User: The target is bacterial ribosome-binding factor A: MSSNRPEKVADLLKREISLILSQEVKDPRLQNINITAVKVTDDIGIAYLYYTVIGKSIRKSDSNIESKTLTKLAGMIRSKLSKIVEMRRVPKLIFKFDESIEYSENIENLLKNLK

The starting minibinder is: SLDEKIELLVNLNEELDEFYGRKVENVIRRAREKSEDGELSEESRIDIEYILERYAKYSALVAETLAEFIEEKAEEEAAAQ

Computed backbone of the complex, before any changes:
């Protein structure tokens, strides 16, 4: 069995955590979370999950609520992962809100509409 | 007009550079506030990597779109003589 690289772990976690958030977490504050990227430390001890909240104009106060809720649920999500993935150790999960997503979505829309 | 679209995209590229550059500067500034020697933590380096990946994505989209309009303008000029 080959050792996992941080990039491969990041791809696996992005897919599996997105599924857990969409299918198993029932908290209404977390129903519109989109994971934009996962970055894993070299020792695979920590996974940073960058996220946005889909479908609304995002204010910083609103993002604080999702961040606090995700932080409280990180242990449960990690526990669910340990039952799904074949890993010796599931990394600690840290969720980071990406404040730039509204800007980047405006760029995508502008480019689409110009064409 | 194509000229207006090209100018808009050139300006947008400059705005992208400033926006994502400011985000990187903020990570560095905060790291210096936490460390007396100014060395970046692994978390800070990962944050910068994420920011630069986002910048690269949108910079490439703008550049691709700009190249398409420049080619279209050249075709219009050739046809108009």
């Amino acid at each position: 069995m080959s050792s996992n690289r941080p990039e491969k772990v990041a791809d696996l976690l992005k897919r599996e955590i997105s599924l857990i958030l969409s299918q198993e977490v029932k908290d209404p504050r977390l129903q519109n979370i989109n994971i934009t990227a996962v970055k894993v430390t070299d020792d695979i001890g920590i996974a940073y999950l960058y996220y946005t909240v889909i479908g609304k104009s995002i204010r910083k106060s609103d993002s604080n609520i999702e961040s606090k809720t995700l932080t409280k649920l990180a242990g449960m999500i990690r526990s669910k992962l340990s039952k799904i993935v074949e890993m010796r150790r599931v990394p600690k999960l840290i969720f980071k809100f990406d404040e730039s997503i509204e800007y980047s979505e405006n760029i995508e829309n502008l480019l689409k509409n110009l064409k | 007009s194509l000229d207006e679209k090209i100018e808009l995209l050139v300006n947008l590229n400059e705005e992208l550079d400033e926006f994502y550059g400011r985000k990187v500067e903020n990570v560095i500034r905060r790291a210096r506030e936490k460390s007396e020697d100014g060395e970046l933590s692994e978390e800070s380096r990962i944050d910068i990597e994420y920011i630069l990946e986002r910048y690269a994505k949108y910079s490439a989209l703008v550049a691709e779109t700009l190249a398409e309009f420049i080619e279209e303008k050249a075709e219009e000029e050739a046809a108009a003589q």

Every structure and effect here rests on computed predictions, not measurements.

Should the binder replacements Glu43Ile and Glu68Lys be avoided?

Model: Yes, as a pair: predicted binding drops. Both glutamates sit on the binder's second helix and form salt bridges, Glu43 with target Lys96 and Glu68 with target Lys115. Ile43 lies against target Ile46 and Tyr48 but cannot pair with a charge, while Lys68 puts a positive charge beside Lys115. The lost charge pairing probably explains the drop, and the starting sequence remains the best design so far.

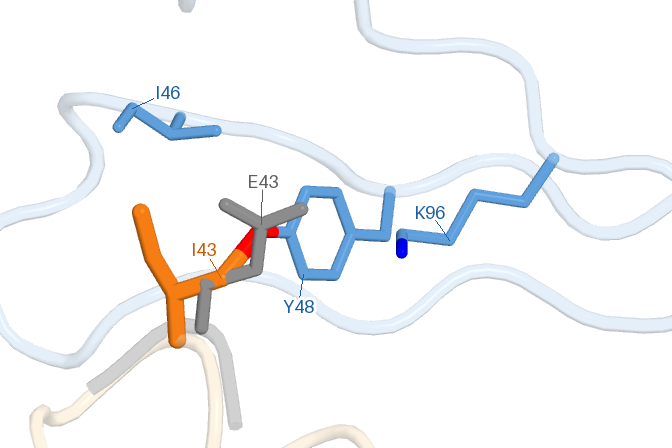
Glu43Ile, with the old side chain in gray, the new one in orange, and target Ile46, Tyr48 and Lys96 in blue. Throughout, dashed lines are the polar contacts of just the one model drawn; the text follows the consensus of the predictions, so the two can differ.

User: Do Leu9Asp and Tyr58Phe make this a weaker binder?

Model: Yes, a far weaker one in the prediction. Leu9, on the first helix, originally touches target Leu114. Tyr58, on the second, rests against target Ser104, Ile107 and Glu108 and hydrogen-bonds to Glu108. This design cannot be placed reliably on the target, so its contacts are unknown. A charged aspartate would plausibly suit Leu114 poorly, but the two effects cannot be separated.

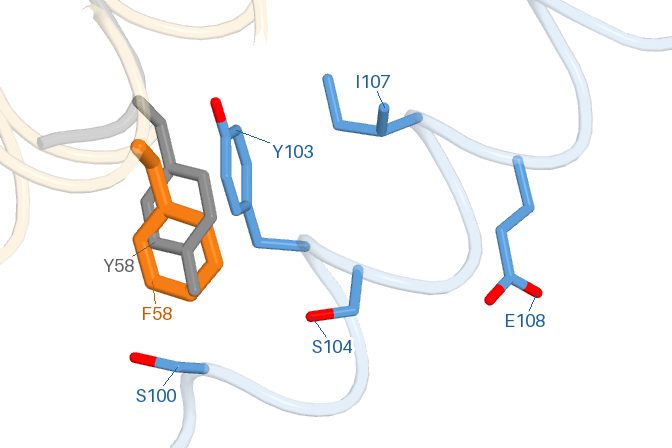
Tyr58Phe, shown with target Ser104, Ile107 and Glu108.

User: Good or bad for binding: Leu16Phe?

Model: Bad, according to the prediction. Leu16 on the first helix nestles against target Tyr103 and Ile107. Phenylalanine keeps both partners, and binder Leu8 gains a contact with target Leu114, so the contacts do not explain the loss. The rigid ring may simply fit less comfortably.

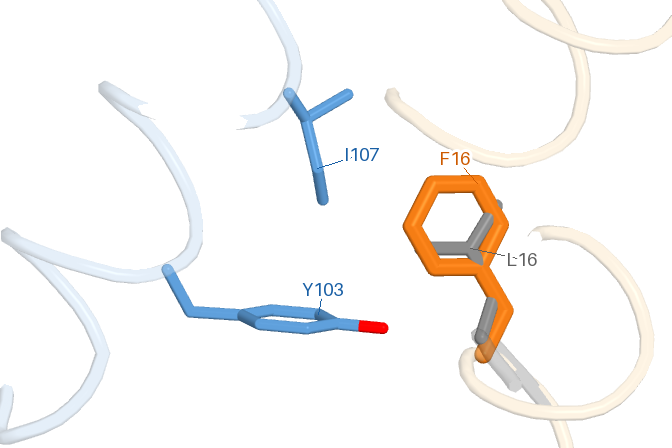
Leu16Phe beside target Tyr103 and Ile107.

User: Is Tyr20Leu with Val62Met an upgrade?

Model: No, a large predicted downgrade. Tyr20 on the first helix only grazes target Ser100, Tyr103 and Ser104, while Val62 on the second meets target Leu111. No dependable bound arrangement emerges after the replacements. The longer methionine might crowd Leu111, or the tyrosine might matter more than its light contacts suggest.

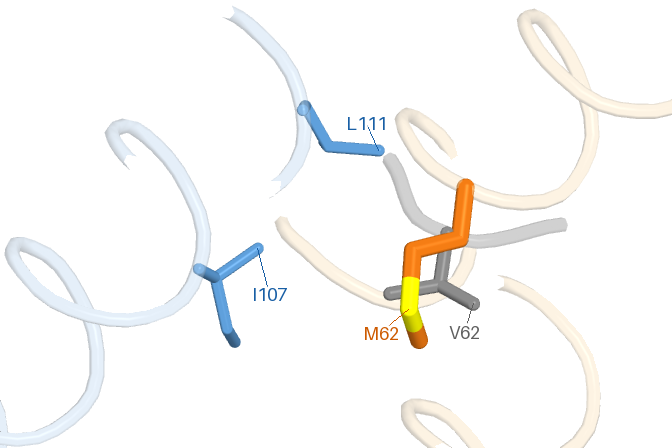
Val62Met with target Ile107 and Leu111.

User: Should I avoid combining Glu43Arg and Glu49Leu?

Model: Yes, modelled binding drops. Arg43 still touches target Tyr48, but the salt bridge to target Lys96 gives way to two neighboring positive charges. Glu49, also on the second helix, pairs with target Lys39, whereas Leu49 finds no lasting partner. The lysines on these target strands appear to favor acidic neighbors.

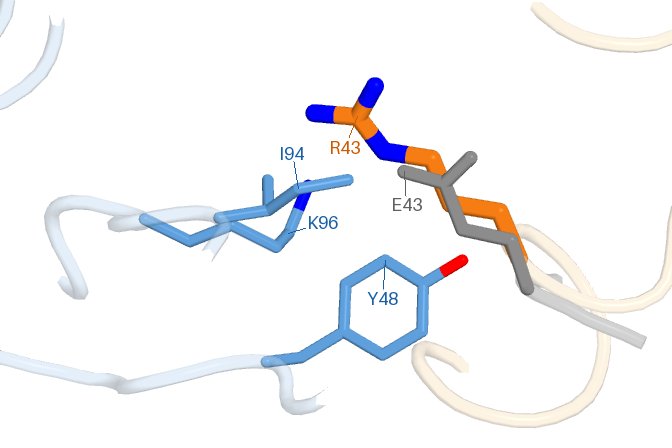
Glu43Arg near target Tyr48, Ile94 and Lys96.

User: Would Glu53Phe and Glu68Pro weaken the binder?

Model: Yes, it is expected to be weaker. Glu53 loses its salt bridge to target Lys39, Glu68 loses its bridge to target Lys115, and neither new residue holds a steady contact. Proline also lacks the backbone hydrogen that a helix needs, so it may disturb the second helix. Any of these could contribute.

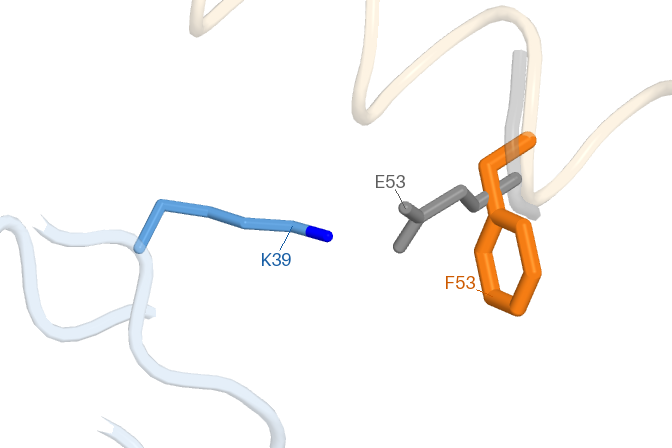
Glu53Phe alongside target Lys39.

User: Is Asp47Tyr good or bad for binding?

Model: Bad, as modelled. Asp47 on the second helix hydrogen-bonds to target Tyr50 and forms a salt bridge with target Lys96. The new ring leans on target Tyr50 but makes neither polar interaction. As the only replacement here, it suggests that aromatic packing cannot make up for a short, well-placed acid.

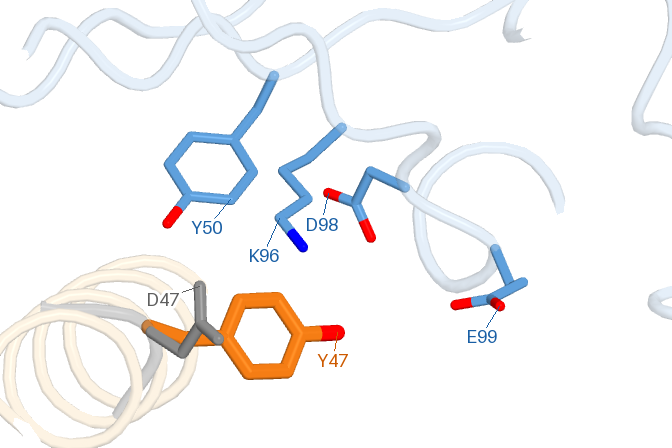
Asp47Tyr among target Tyr50, Lys96, Asp98 and Glu99.

User: Are Phe19Val and Phe69Met an upgrade?

Model: No, a computed downgrade. Phe19 on the first helix spans target Ser100 and Tyr103, while the smaller valine reaches only Tyr103. Met69 on the second helix keeps the contact that Phe69 has with target Leu114. Binder Glu15 and Tyr20 pick up contacts with Tyr103, but binder Leu12 leaves target Ile107. Losing either broad ring may make the fit less snug.

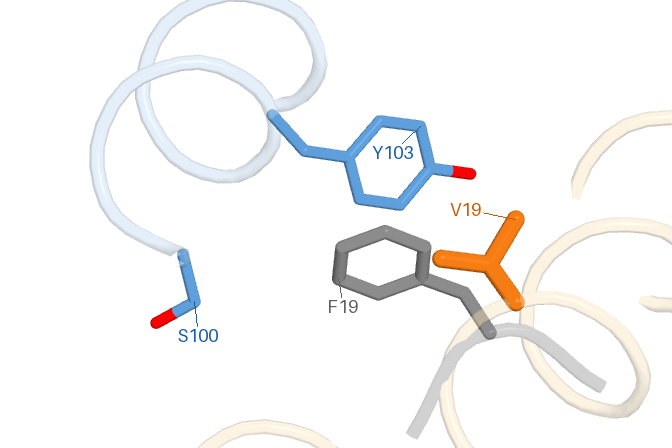
Phe19Val next to target Ser100 and Tyr103.

User: Should Glu15Trp with Tyr50Trp be avoided?

Model: Yes, predicted binding drops sharply. Glu15 on the first helix hardly reaches target Tyr103. Binder Tyr50 on the second is much more involved, hydrogen-bonding to target Thr36 and Asp98 and lying against target Ala37 and Tyr50. Tryptophan is bulkier and has no hydroxyl, which could spoil that fit. However, the new complex is too uncertain to read, and Trp15 may share the blame.

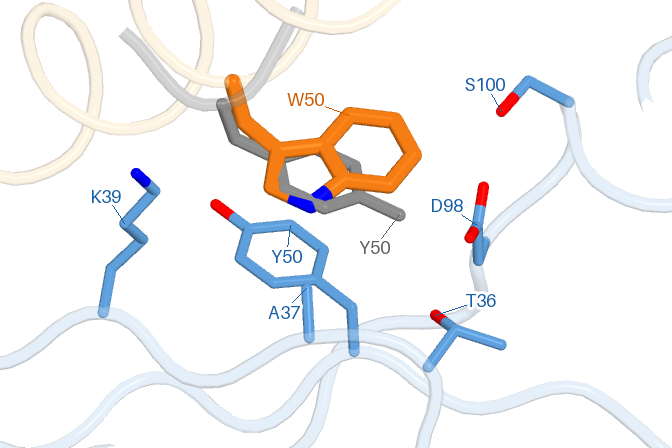
Tyr50Trp with target Thr36, Ala37, Tyr50 and Asp98.

User: I wonder whether Glu42Trp makes this a weaker binder.

Model: Not weaker, just about equivalent in the prediction. Glu42 on the second helix touches target Thr41 and hydrogen-bonds to the backbone of target Asp42, but sits near that residue's negative charge. Tryptophan gives up both the bond and the repulsion, and lies across target Val40, Thr41 and Tyr48. Gains and losses seem to cancel, and the replacement is not kept.

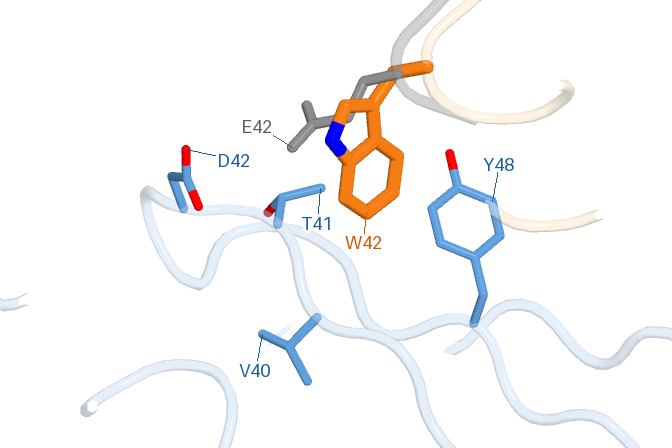
Glu42Trp beside target Val40, Thr41, Asp42 and Tyr48.

User: Good or bad for binding: Ser44Thr with Arg54His?

Model: Neither good nor bad, as computed. Both lie on the second helix, where position 44 has no regular target partner before or after. Arg54 forms a salt bridge with target Asp98, whereas histidine only brushes target Asp98, Ser100 and Ile101. That bridge may be dispensable, although a new hydrogen bond from binder Tyr20 to target Ser104 could be compensating. Neither replacement is carried forward.

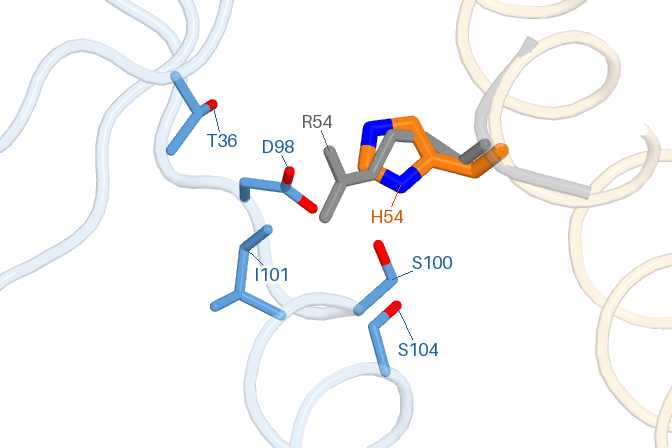
Arg54His near target Asp98, Ser100 and Ile101.

User: Is Glu43Phe plus Tyr50Asn an upgrade?

Model: No, a steep predicted downgrade. Phe43 cannot form the salt bridge to target Lys96, and Asn50 is probably too short to link target Thr36 and Asp98 as the tyrosine does. This is inferred from the old contacts, since the design has no trustworthy placement on the target.

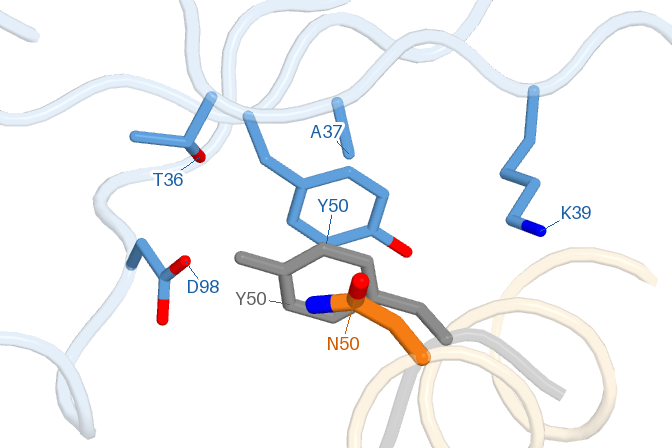
Tyr50Asn with target Thr36, Ala37, Tyr50 and Asp98.

User: Should Ile46Leu be avoided?

Model: No, it boosts predicted binding. On the second helix, both side chains fit against target Lys39, Thr41 and Tyr48. Binder Glu43 and Asp47 even lose some packing against target Lys96, so the contacts do not account for the gain. Leucine branches farther from the backbone and generally favors helices more than isoleucine, which may improve the fit or steady the helix. This becomes the best design so far.

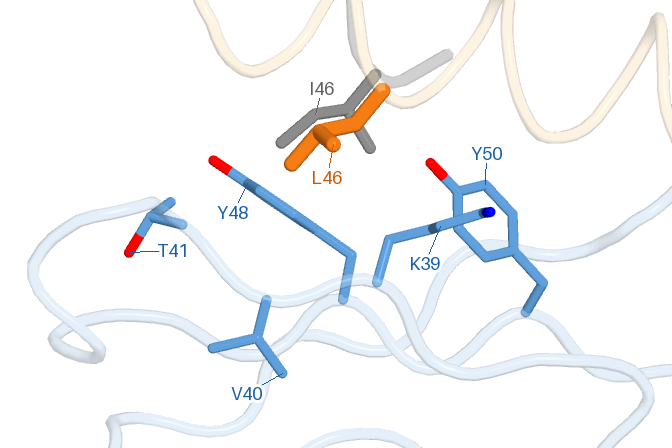
Ile46Leu among target Lys39, Thr41 and Tyr48.

User: With Leu46 in place, do Phe19Tyr and Tyr58Thr make the binder weaker?

Model: Not weaker; stronger, in fact, by prediction. Tyr19 keeps a ring against target Ser100 and Tyr103. The smaller Thr58 touches only target Ile107, giving up the contact with Ser104 and the hydrogen bond to Glu108. Binder Leu61 now meets Glu108, and binder Arg54 trades its bridge to target Asp98 for contact with target Ile101. Less bulk at 58 may let the helices settle differently, but neither replacement can be credited alone. Both join Leu46 in the best design so far.

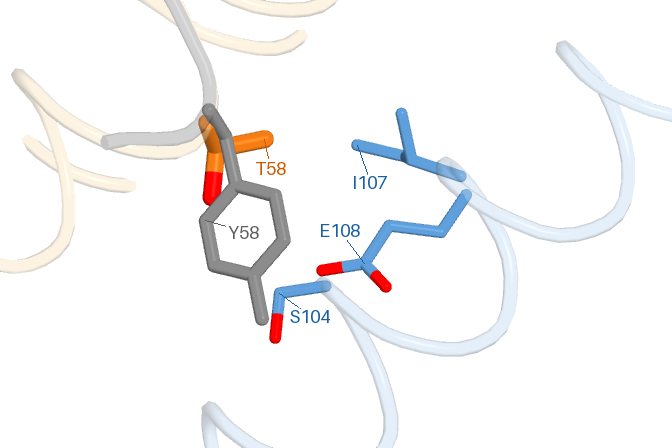
Tyr58Thr facing target Ser104, Ile107 and Glu108.

User: On that design, is Leu9Arg good or bad for binding?

Model: Bad, the prediction says. Leu9 makes a hydrophobic contact with target Leu114, while arginine finds no stable partner. Binder Leu8 picks up Leu114, but binder Leu12 loses target Ile107. This nonpolar stretch of the target helix seems to prefer a nonpolar side chain opposite it.

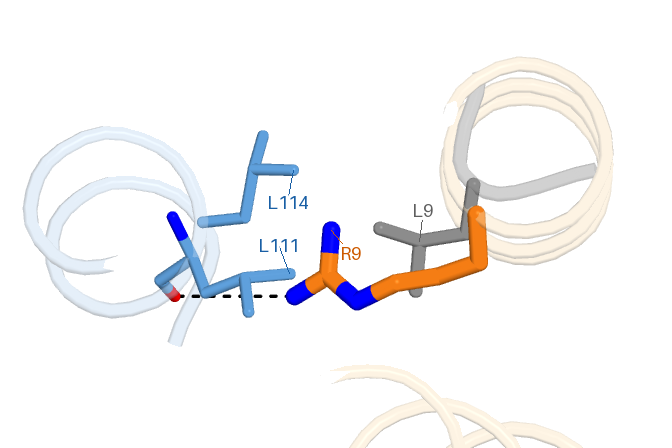
Leu9Arg near target Leu111 and Leu114.

User: Is Tyr19His with Thr65Phe an upgrade?

Model: No, a modelled downgrade from the best design so far. His19 keeps target Tyr103 but loses Ser100, as valine does at that position. Phe65 on the second helix touches target Leu111 and Lys115, just as threonine does. The shorter reach at 19 is a plausible cause, though the added bulk at 65 could also matter. Neither is kept.

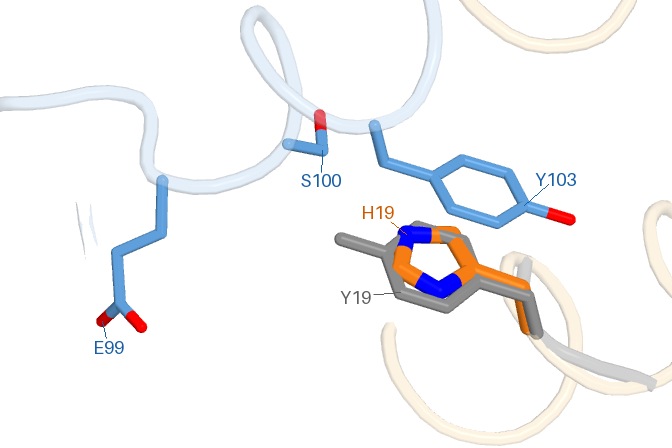
Tyr19His beside target Glu99, Ser100 and Tyr103.

User: Which design is best overall, and what does this target want from a binder?

Model: The best carries Ile46Leu, Phe19Tyr and Tyr58Thr. It is predicted to bind far better than the start, with a confidently modelled interface. Its sequence is: SLDEKIELLVNLNEELDEYYGRKVENVIRRAREKSEDGELSEESRLDIEYILERYAKTSALVAETLAEFIEEKAEEEAAAQ

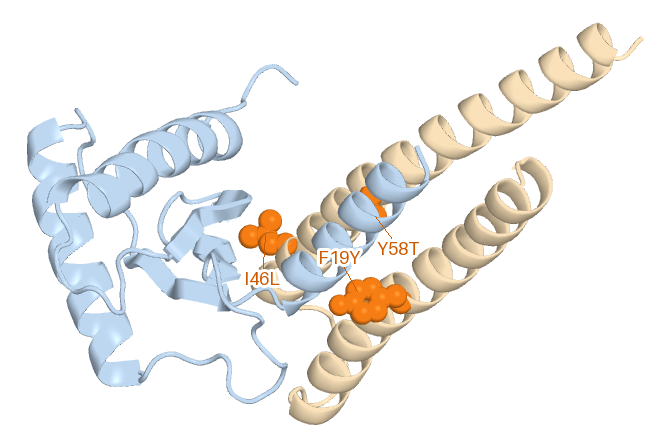
The whole final complex, with the target in pale blue, the binder in pale orange, and the Tyr19, Leu46 and Thr58 side chains as orange spheres.

Along the target's helix, the predictions favor a largely hydrophobic face. Binder Leu9 and Phe69 cover target Leu114, binder Leu12, Leu16 and Thr58 meet target Ile107, and binder Val62 and Thr65 meet target Leu111. Position 19 does best with a ring that reaches both target Ser100 and Tyr103, and tyrosine there pairs well with the small threonine at 58.

Across the target's strands, they favor leucine at binder position 46 and tyrosine at 50, where it hydrogen-bonds to target Thr36 and Asp98. They also favor acids facing the target's lysines: Glu43 and Asp47 for Lys96, Glu49 and Glu53 for Lys39, and, beyond the target's helix, Glu68 for Lys115. Of these acids, only Asp47 is tested alone. Binder positions 42, 44 and 54 look more tolerant.

The predictions argue against a charge at 9, phenylalanine at 16 and tyrosine at 47. On the less direct evidence of paired replacements, they also argue against replacing binder Tyr50, shrinking the side chain at 19, or placing positive charges beside the target's lysines.